# Tuning a minibinder against a meadow rue Rho guanine nucleotide exchange factor

The surface this binder covered was a patch of beta strands, with aromatic and aliphatic side chains across the middle and arginines and glutamates around the rim. It belongs to a Rho guanine nucleotide exchange factor from *Thalictrum thalictroides*, and the sequence used may represent just one domain. The binder had 75 residues, forming two helices joined by a loop.

Target sequence: MASFNVSIQESSDPAGKKPQKDSSKNAPLDGNVVFLVFCREDPVSEEELRDYLSSTYGDVVEEIVMEEIDILRQEQPLYARVTFRSQATVDAIMDGNERIQFVINGKHVWARIYIPRE

Starting binder: NKKKKKKKKKKKKKIKKLEKAIILLKKMIVEKIEMLNQEDDVNSSSSVWLMDLIQQLFHLLKKAKRMLKEVKKQN

Co-folded model of the target and the binder:
Amino acid sequence: MASFNVSIQESSDPAGKKPQKDSSKNAPLDGNVVFLVFCREDPVSEEELRDYLSSTYGDVVEEIVMEEIDILRQEQPLYARVTFRSQATVDAIMDGNERIQFVINGKHVWARIYIPRE
Amino acid sequence: NKKKKKKKKKKKKKIKKLEKAIILLKKMIVEKIEMLNQEDDVNSSSSVWLMDLIQQLFHLLKKAKRMLKEVKKQN
């Protein structure tokens, strides 16, 4: 088996260093979706997220679904699913890693490959 | 009549269980997101575990909401 690349940030993010093993052994059935988690103190809006993705990667987003948790009475988005037009875009963004961190307008966004469950 | 009453009672109990589960899942998600936001390193074992857990809780929440909607629809 060929060695796989190690770092979770080979493609974009300079901050995190990652041991190689976080590449899961099998890709999910639908690998064109990414799950995002936001910081509650400083959440990223859908507009900020869309602007970041389009300016960084181009016209790659098919759908963004922002999820809010109403029990805080703030209805701020705490997590989202982003559907990209192709898995190739997800592969480029994640660069073989299952998890990465973005920085959008100085705000940390945690990202992982979305594993759909029925 | 007794059969109808028993069905209605069972449905009502299932709805209440699902509503309680949904509330609990929302609270757990918020708690784990707060813990994740205290992490600086995407590579720490805590960060990895929290991200996996948060997505699992999200799936359970969506499933519970879907089940509740379906139970309420069955009259």

Every structure and binding change described here was computed, and none was observed in an experiment.

At the start, the binder's first helix lay along target residues I69, Y79, V37 and R40. Its loop reached the target's W110, and its second helix ran past the target's R99, R112, F35 and Y114. Each trial made one or more swaps in the current lead, meaning the best design up to that point, and was compared with it.

## Trial 1: I23→K and Q74→L

With I23→K and Q74→L, predicted binding was stronger. Neither position, one in the first helix and one near the binder's end, touched the target steadily before or after, so direct contacts don't explain the gain. Among shifts elsewhere, binder K65 formed a salt bridge with target E68, while binder D52 lost one with target R99. This design became the current lead.

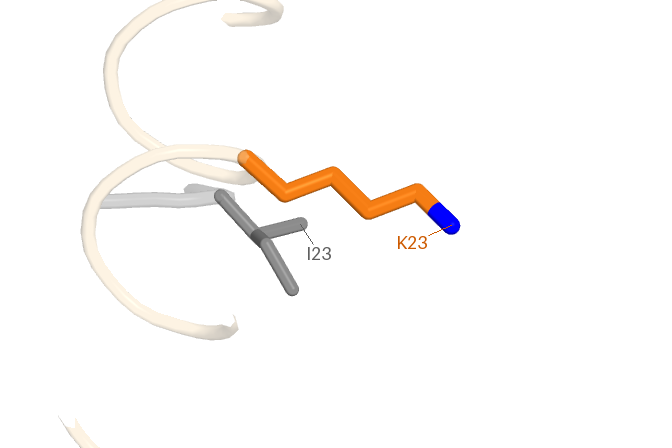
The I23→K swap, with the old side chain in gray and the new one in orange; target residues, blue in these close-ups, are too distant to appear here. Only one of the repeated predictions is pictured each time, with dashes for its possible hydrogen bonds; the description keeps to bonds found in a majority of the models.

## Trial 2: L36→I and V48→T

Combining L36→I with V48→T made a poorer predicted binder. L36 had rested against the target's V37 and W110, and V48 against its R99. The variant could not be placed reliably on the target. Isoleucine branches closer to the backbone than leucine, and threonine puts a hydroxyl where valine has a methyl, so either might have spoiled a nonpolar fit.

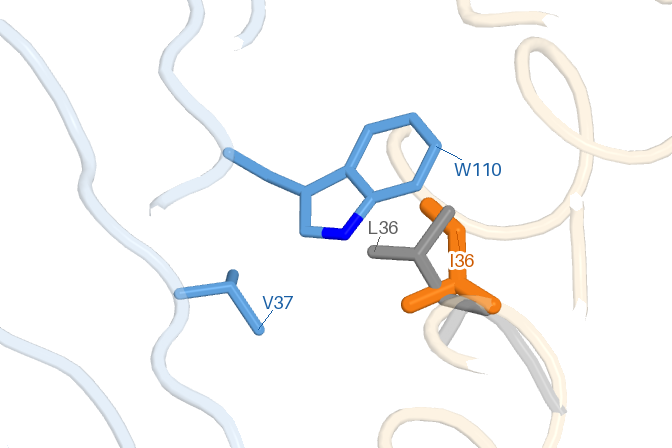
L36→I beside target V37 and W110, with the variant laid onto the earlier design's pose.

## Trial 3: E34→T, N43→Y and L61→Y

Predicted affinity fell sharply with E34→T, N43→Y and L61→Y, and no trustworthy binding arrangement emerged. E34 had formed a salt bridge with target R40, which threonine cannot do. N43 and L61 had only grazed target R99 and Y79, respectively, and tyrosines may have crowded those spots. The blame could not be divided.

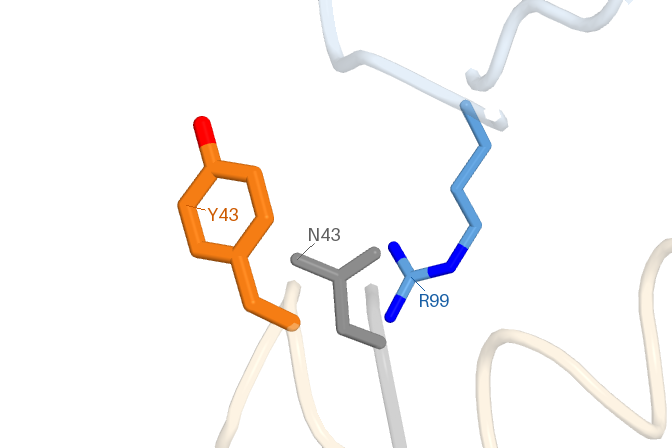
N43→Y near target R99.

## Trial 4: E34→V and N43→S

The swaps E34→V and N43→S were predicted to be very harmful. Again the binder's placement was uncertain, and again the acid facing target R40 was gone. Since N43 made so little contact from the loop, the missing salt bridge was the likelier cause, although both this trial and the last altered both positions.

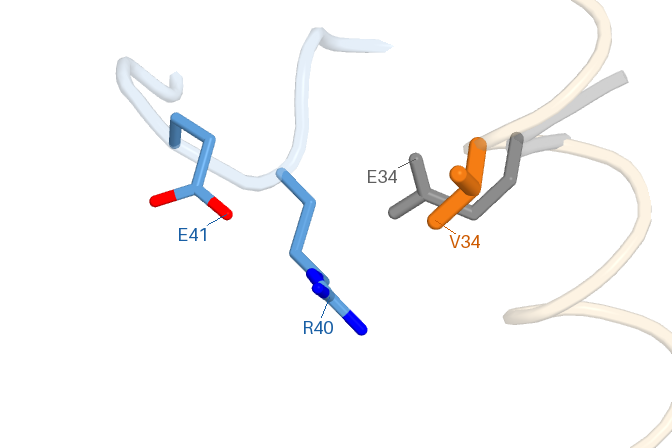
E34→V next to target R40 and E41.

## Trial 5: Q55→L

Predicted affinity rose with Q55→L, in the second helix. Glutamine had touched the target's R112 and Y114 and made a hydrogen bond to the backbone of its I115. Leucine gave up that bond, kept the other contacts and also reached target F35. Between aromatic rings, a nonpolar side chain was apparently worth more than the hydrogen bond. The swap was carried forward.

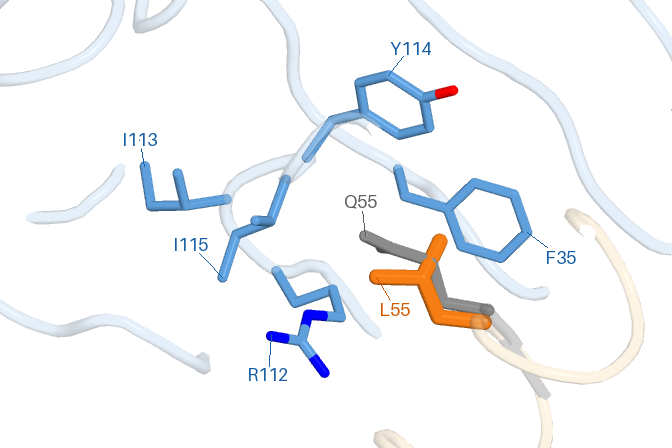
Q55→L among target F35, R112, Y114 and I115.

## Trial 6: E39→M, F58→D and K65→Y

Together, E39→M, F58→D and K65→Y gave far weaker predicted binding, with no dependable pose. F58 had nestled among the target's F35, Y79, R81 and Y114, and a small acid would be a poor substitute in such aromatic surroundings. But the other swaps also replaced residues in contact: E39 had leaned on target W110, and K65 had paired with target E68.

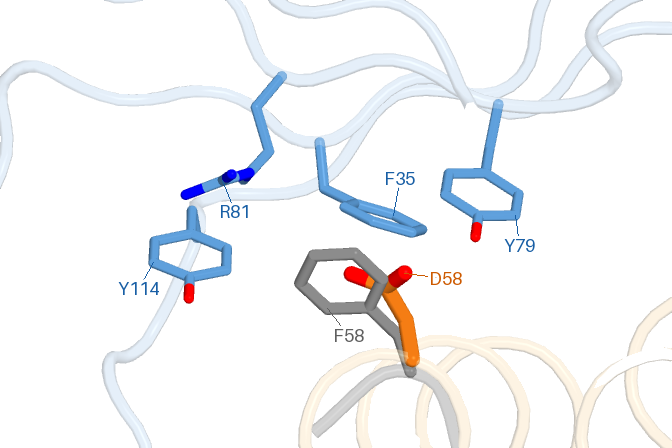
F58→D amid target F35, Y79, R81 and Y114, with the variant laid onto the earlier design's pose.

## Trial 7: M51→D and K65→R

The design carrying M51→D and K65→R was a much poorer predicted binder. Methionine had lain against the target's R99, W110 and R112. Aspartate formed salt bridges with both arginines but lost W110, while binder L36 and I54 slipped off target V37 and F35, respectively. R65 kept the salt bridge to target E68 and added a hydrogen bond to its backbone. The new polar contacts may not have repaid the lost packing and the cost of pulling a charge out of water.

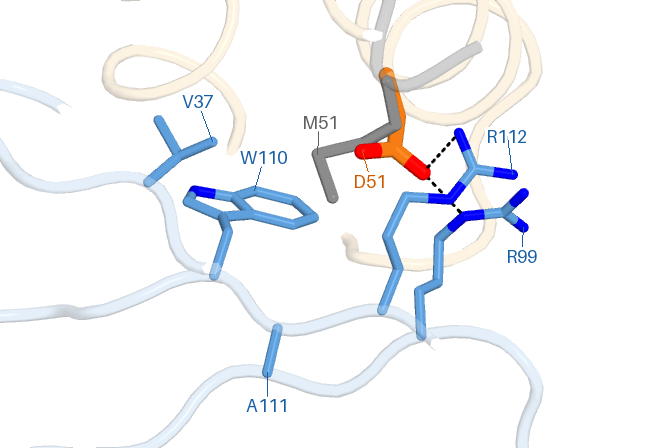
M51→D near target R99, W110 and R112.

## Trial 8: E34→M and M51→Y

Predicted binding was far weaker after E34→M and M51→Y, and the binder had no convincing position on the target. One swap removed the charge partner of target R40. The other put a rigid ring where flexible methionine had fitted against target R99, W110 and R112. Either could have been responsible.

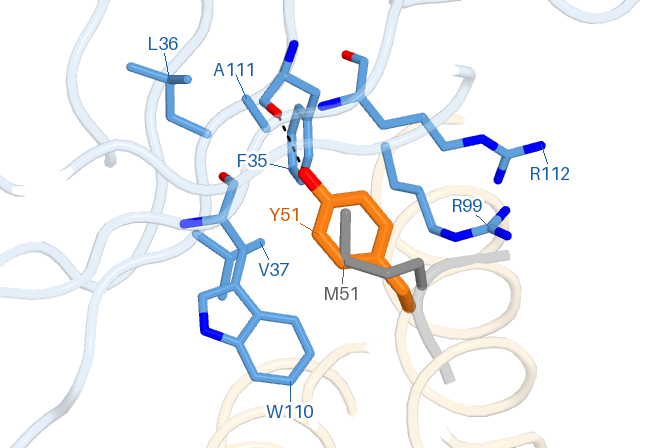
M51→Y with target V37, R99, W110 and R112 around it.

## Trial 9: K65→R

On its own, K65→R was predicted to be harmful. Arginine made the same salt bridge to target E68 that lysine had, so the contacts offer no clear reason. The loss was smaller than in trial 7, which suggests that M51→D had added damage of its own there.

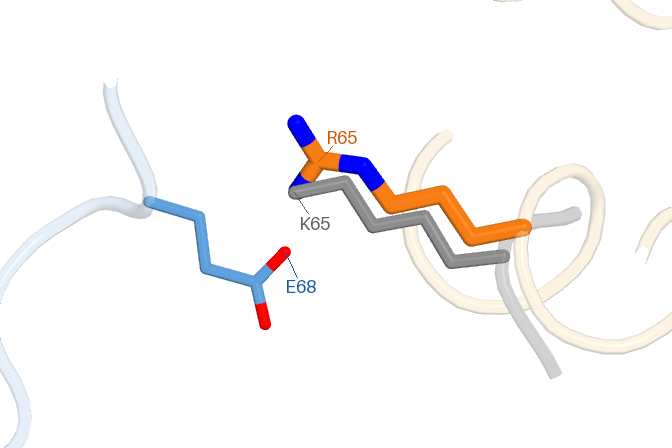
K65→R facing target E68.

## Trial 10: M51→I

With M51→I alone, predicted affinity fell steeply, and the complex could not be modelled with confidence. Isoleucine is nonpolar and about the size of methionine, but it branches right beside the backbone. The space by target R99, W110 and R112 therefore seemed sensitive to shape.

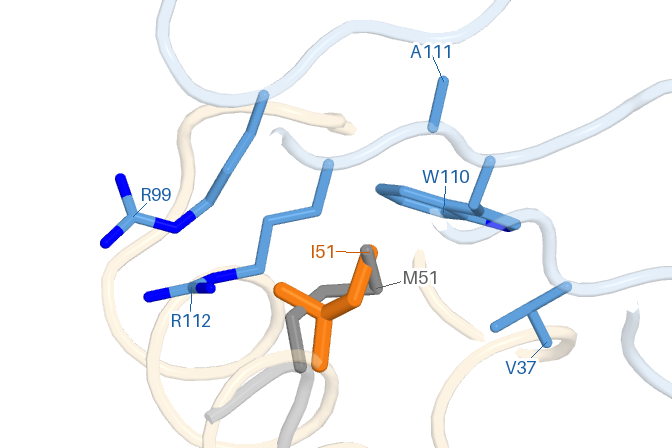
M51→I close to target R99, W110 and R112.

## Trial 11: I33→P, E34→A and K62→Q

I33→P, E34→A and K62→Q produced a far poorer predicted binder, whose docking was unresolved. I33 had touched target V37 and L78, and proline tends to break a helix. Alanine could not keep the salt bridge to target R40. Any benefit from removing the positive charge of K62, close to target R81, was hidden.

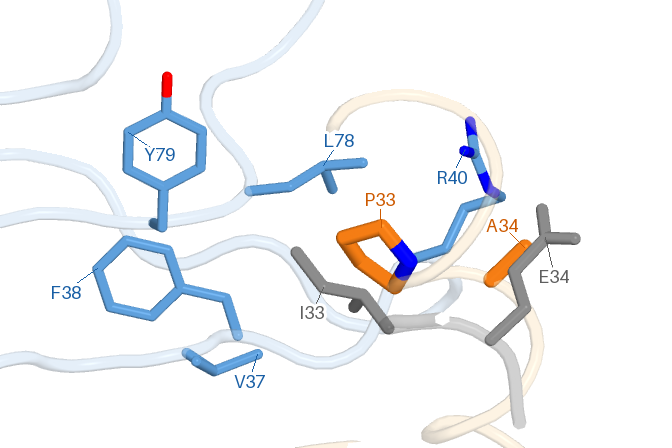
I33→P and E34→A opposite target V37, R40 and L78.

## Trial 12: L36→K

The single swap L36→K was predicted to be very harmful, leaving no reliable bound structure. Leucine had covered the target's V37 and W110 from the end of the first helix. Lysine probably failed because it brought a charge onto that greasy patch.

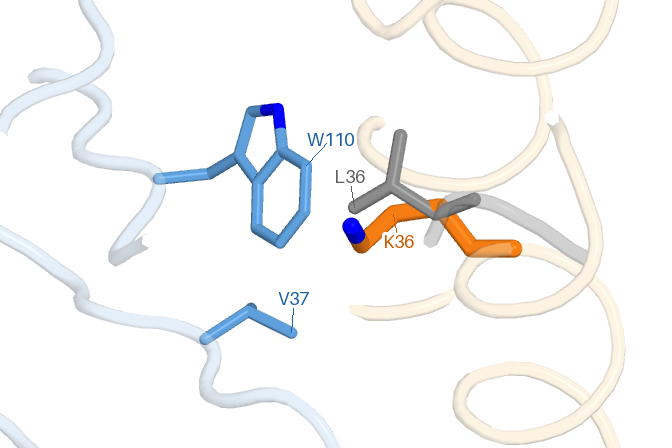
L36→K by target V37 and W110.

## Trial 13: M28→R and I29→L

Predicted binding grew stronger with M28→R and I29→L. Position 28 had no lasting target contact in either form, and L29 touched target Y79 just as isoleucine had. Nearby, binder K26 gained a salt bridge to target E67, perhaps through a subtle resettling of the first helix. Neither swap could be credited alone, and both joined the current lead.

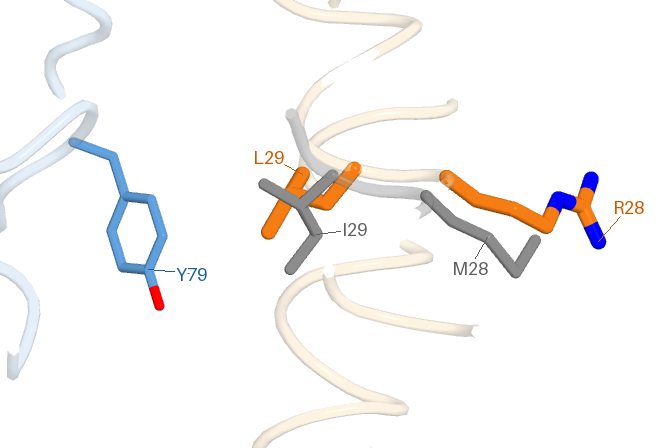
I29→L and M28→R, shown with target Y79.

## Trial 14: L24→R, I33→V and E34→D

The set L24→R, I33→V and E34→D was predicted to be helpful. Position 24 stayed clear of the target. V33 kept contact with target V37 but let go of L78, and D34 preserved the salt bridge to target R40. The shorter side chains may have let the helices settle closer, since binder L29 now reached target L78, binder V30 reached target R40, and binder I54 reached target V37. All three swaps were kept, their separate effects unknown.

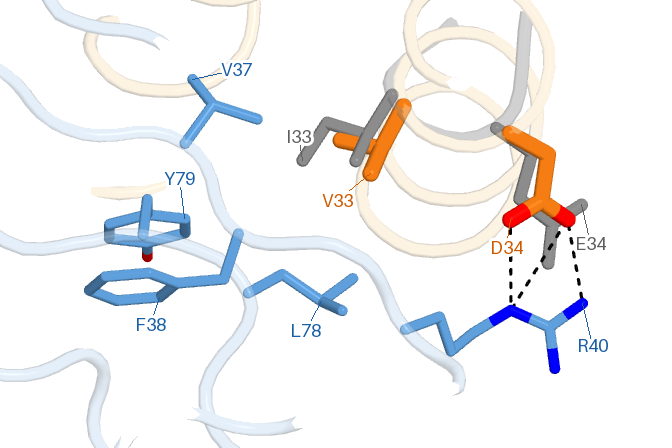
I33→V and E34→D alongside target V37, R40 and L78.

## Trial 15: F58→H and M67→Q

Predicted affinity fell with F58→H and M67→Q. Histidine still touched the target's F35 and Y79, and hydrogen bonded to the latter, but it lost phenylalanine's contacts with target R81 and Y114. The pose also shifted. Binder position 67 had no steady target contact either way, making the smaller, more polar ring the likelier cause.

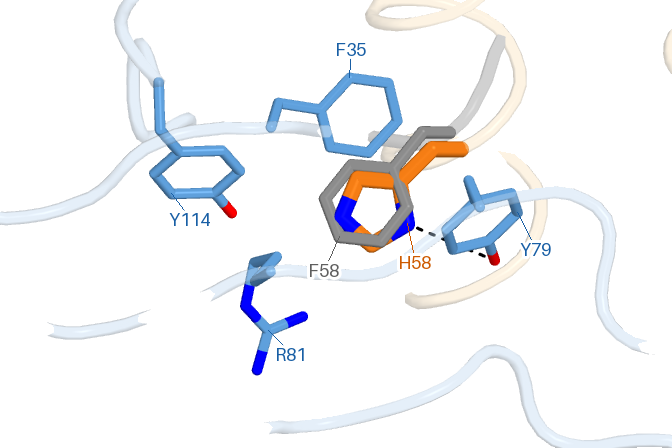
F58→H among target F35, Y79, R81 and Y114.

## Trial 16: M51→S

M51→S was predicted to be harmless, with little change either way. Serine lost methionine's contacts with target W110 and A111, but stayed against R99 and made hydrogen bonds to R112. These may have offset the lost packing. Unlike aspartate or isoleucine, tried in an earlier lead, serine brought neither a charge nor a branch. The current lead kept methionine.

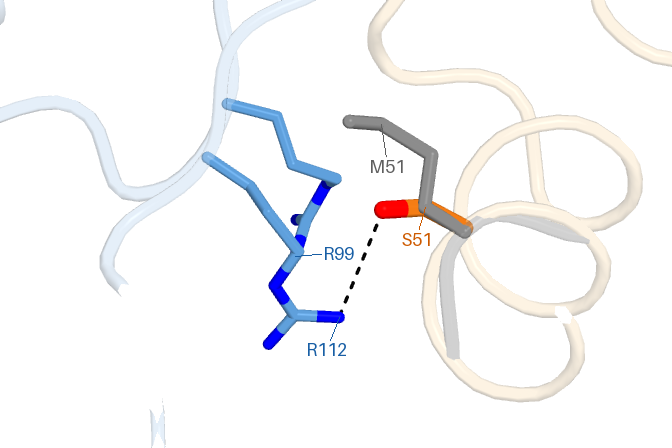
M51→S near target R99 and R112, with the old binder laid onto the new pose.

## Trial 17: F58→H and L60→N

Pairing F58→H with L60→N gave weaker predicted binding. N60 made a hydrogen bond to target R117, where leucine had made no steady contact. H58 again hydrogen bonded to target Y79 and lost R81 and Y114. A similar setback with a different companion swap strengthened the case against histidine.

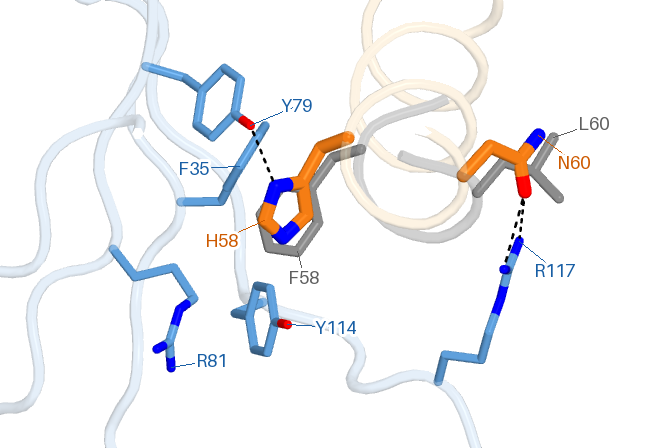
F58→H and L60→N, with target F35, Y79, R81, Y114 and R117.

## Trial 18: L29→F and F58→Y

After L29→F and F58→Y, predicted affinity was about the same. F29 touched target L78 and Y79, as leucine had. Y58 kept the target's F35, Y79 and Y114 and hydrogen bonded to its R81, though binder I54 lost target F35 and V37. Both rings seemed tolerated, unless their effects cancelled, and neither was adopted.

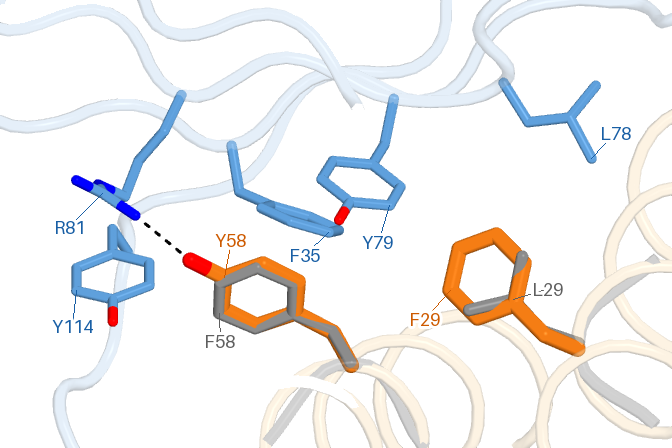
F58→Y and L29→F against target F35, L78, Y79, R81 and Y114, with the old binder laid onto the new pose.

## Trial 19: M51→Y

By itself, M51→Y made a much poorer predicted binder. Tyrosine kept methionine's contacts with target R99, W110 and R112, lost A111, and hydrogen bonded to the backbone of I100. Meanwhile V42, in the binder's loop, came away from target R99 and I100. The bulky ring may have pushed the loop aside.

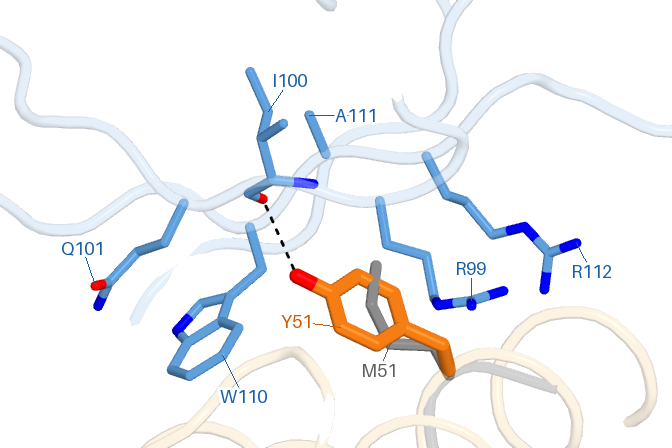
M51→Y among target R99, I100, W110 and R112, with the old binder laid onto the new pose.

## What this target wants from a binder

The best design was the one from trial 14, carrying I23→K, L24→R, M28→R, I29→L, I33→V, E34→D, Q55→L and Q74→L. Its predicted binding was far stronger than that of the starting design, and its interface was modelled with confidence.

Final binder: NKKKKKKKKKKKKKIKKLEKAIKRLKKRLVEKVDMLNQEDDVNSSSSVWLMDLILQLFHLLKKAKRMLKEVKKLN

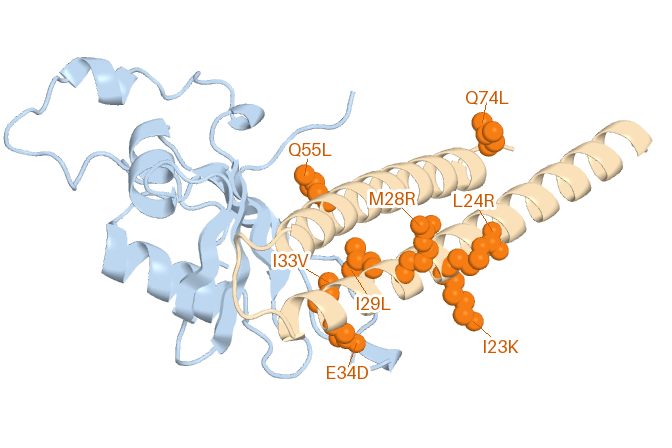
The whole final complex, with the target in pale blue, the binder in pale orange and the side chains that differ from the start as orange spheres.

The predictions favor a nonpolar center. On the binder's second helix, that means leucine at 55 and phenylalanine, or perhaps tyrosine, at 58, both against target F35 and Y114. On the first helix, it means leucine at 36 over target V37 and W110, with nonpolar residues at 29 and 33 facing target Y79 and V37. Binder position 51, beside target R99 and R112, suits flexible methionine or small, neutral serine.

At the rim, the predictions favor an acid at binder position 34 for target R40. Every design without one fared badly, though each carried other swaps too. They also prefer lysine to arginine at binder position 65.

The swaps to avoid, on these predictions, are lysine at 36, isoleucine or tyrosine at 51, and probably aspartate at 51, histidine or aspartate at 58, and proline at 33. New hydrogen bonds and salt bridges gave no predicted gain when they came at the expense of the central packing.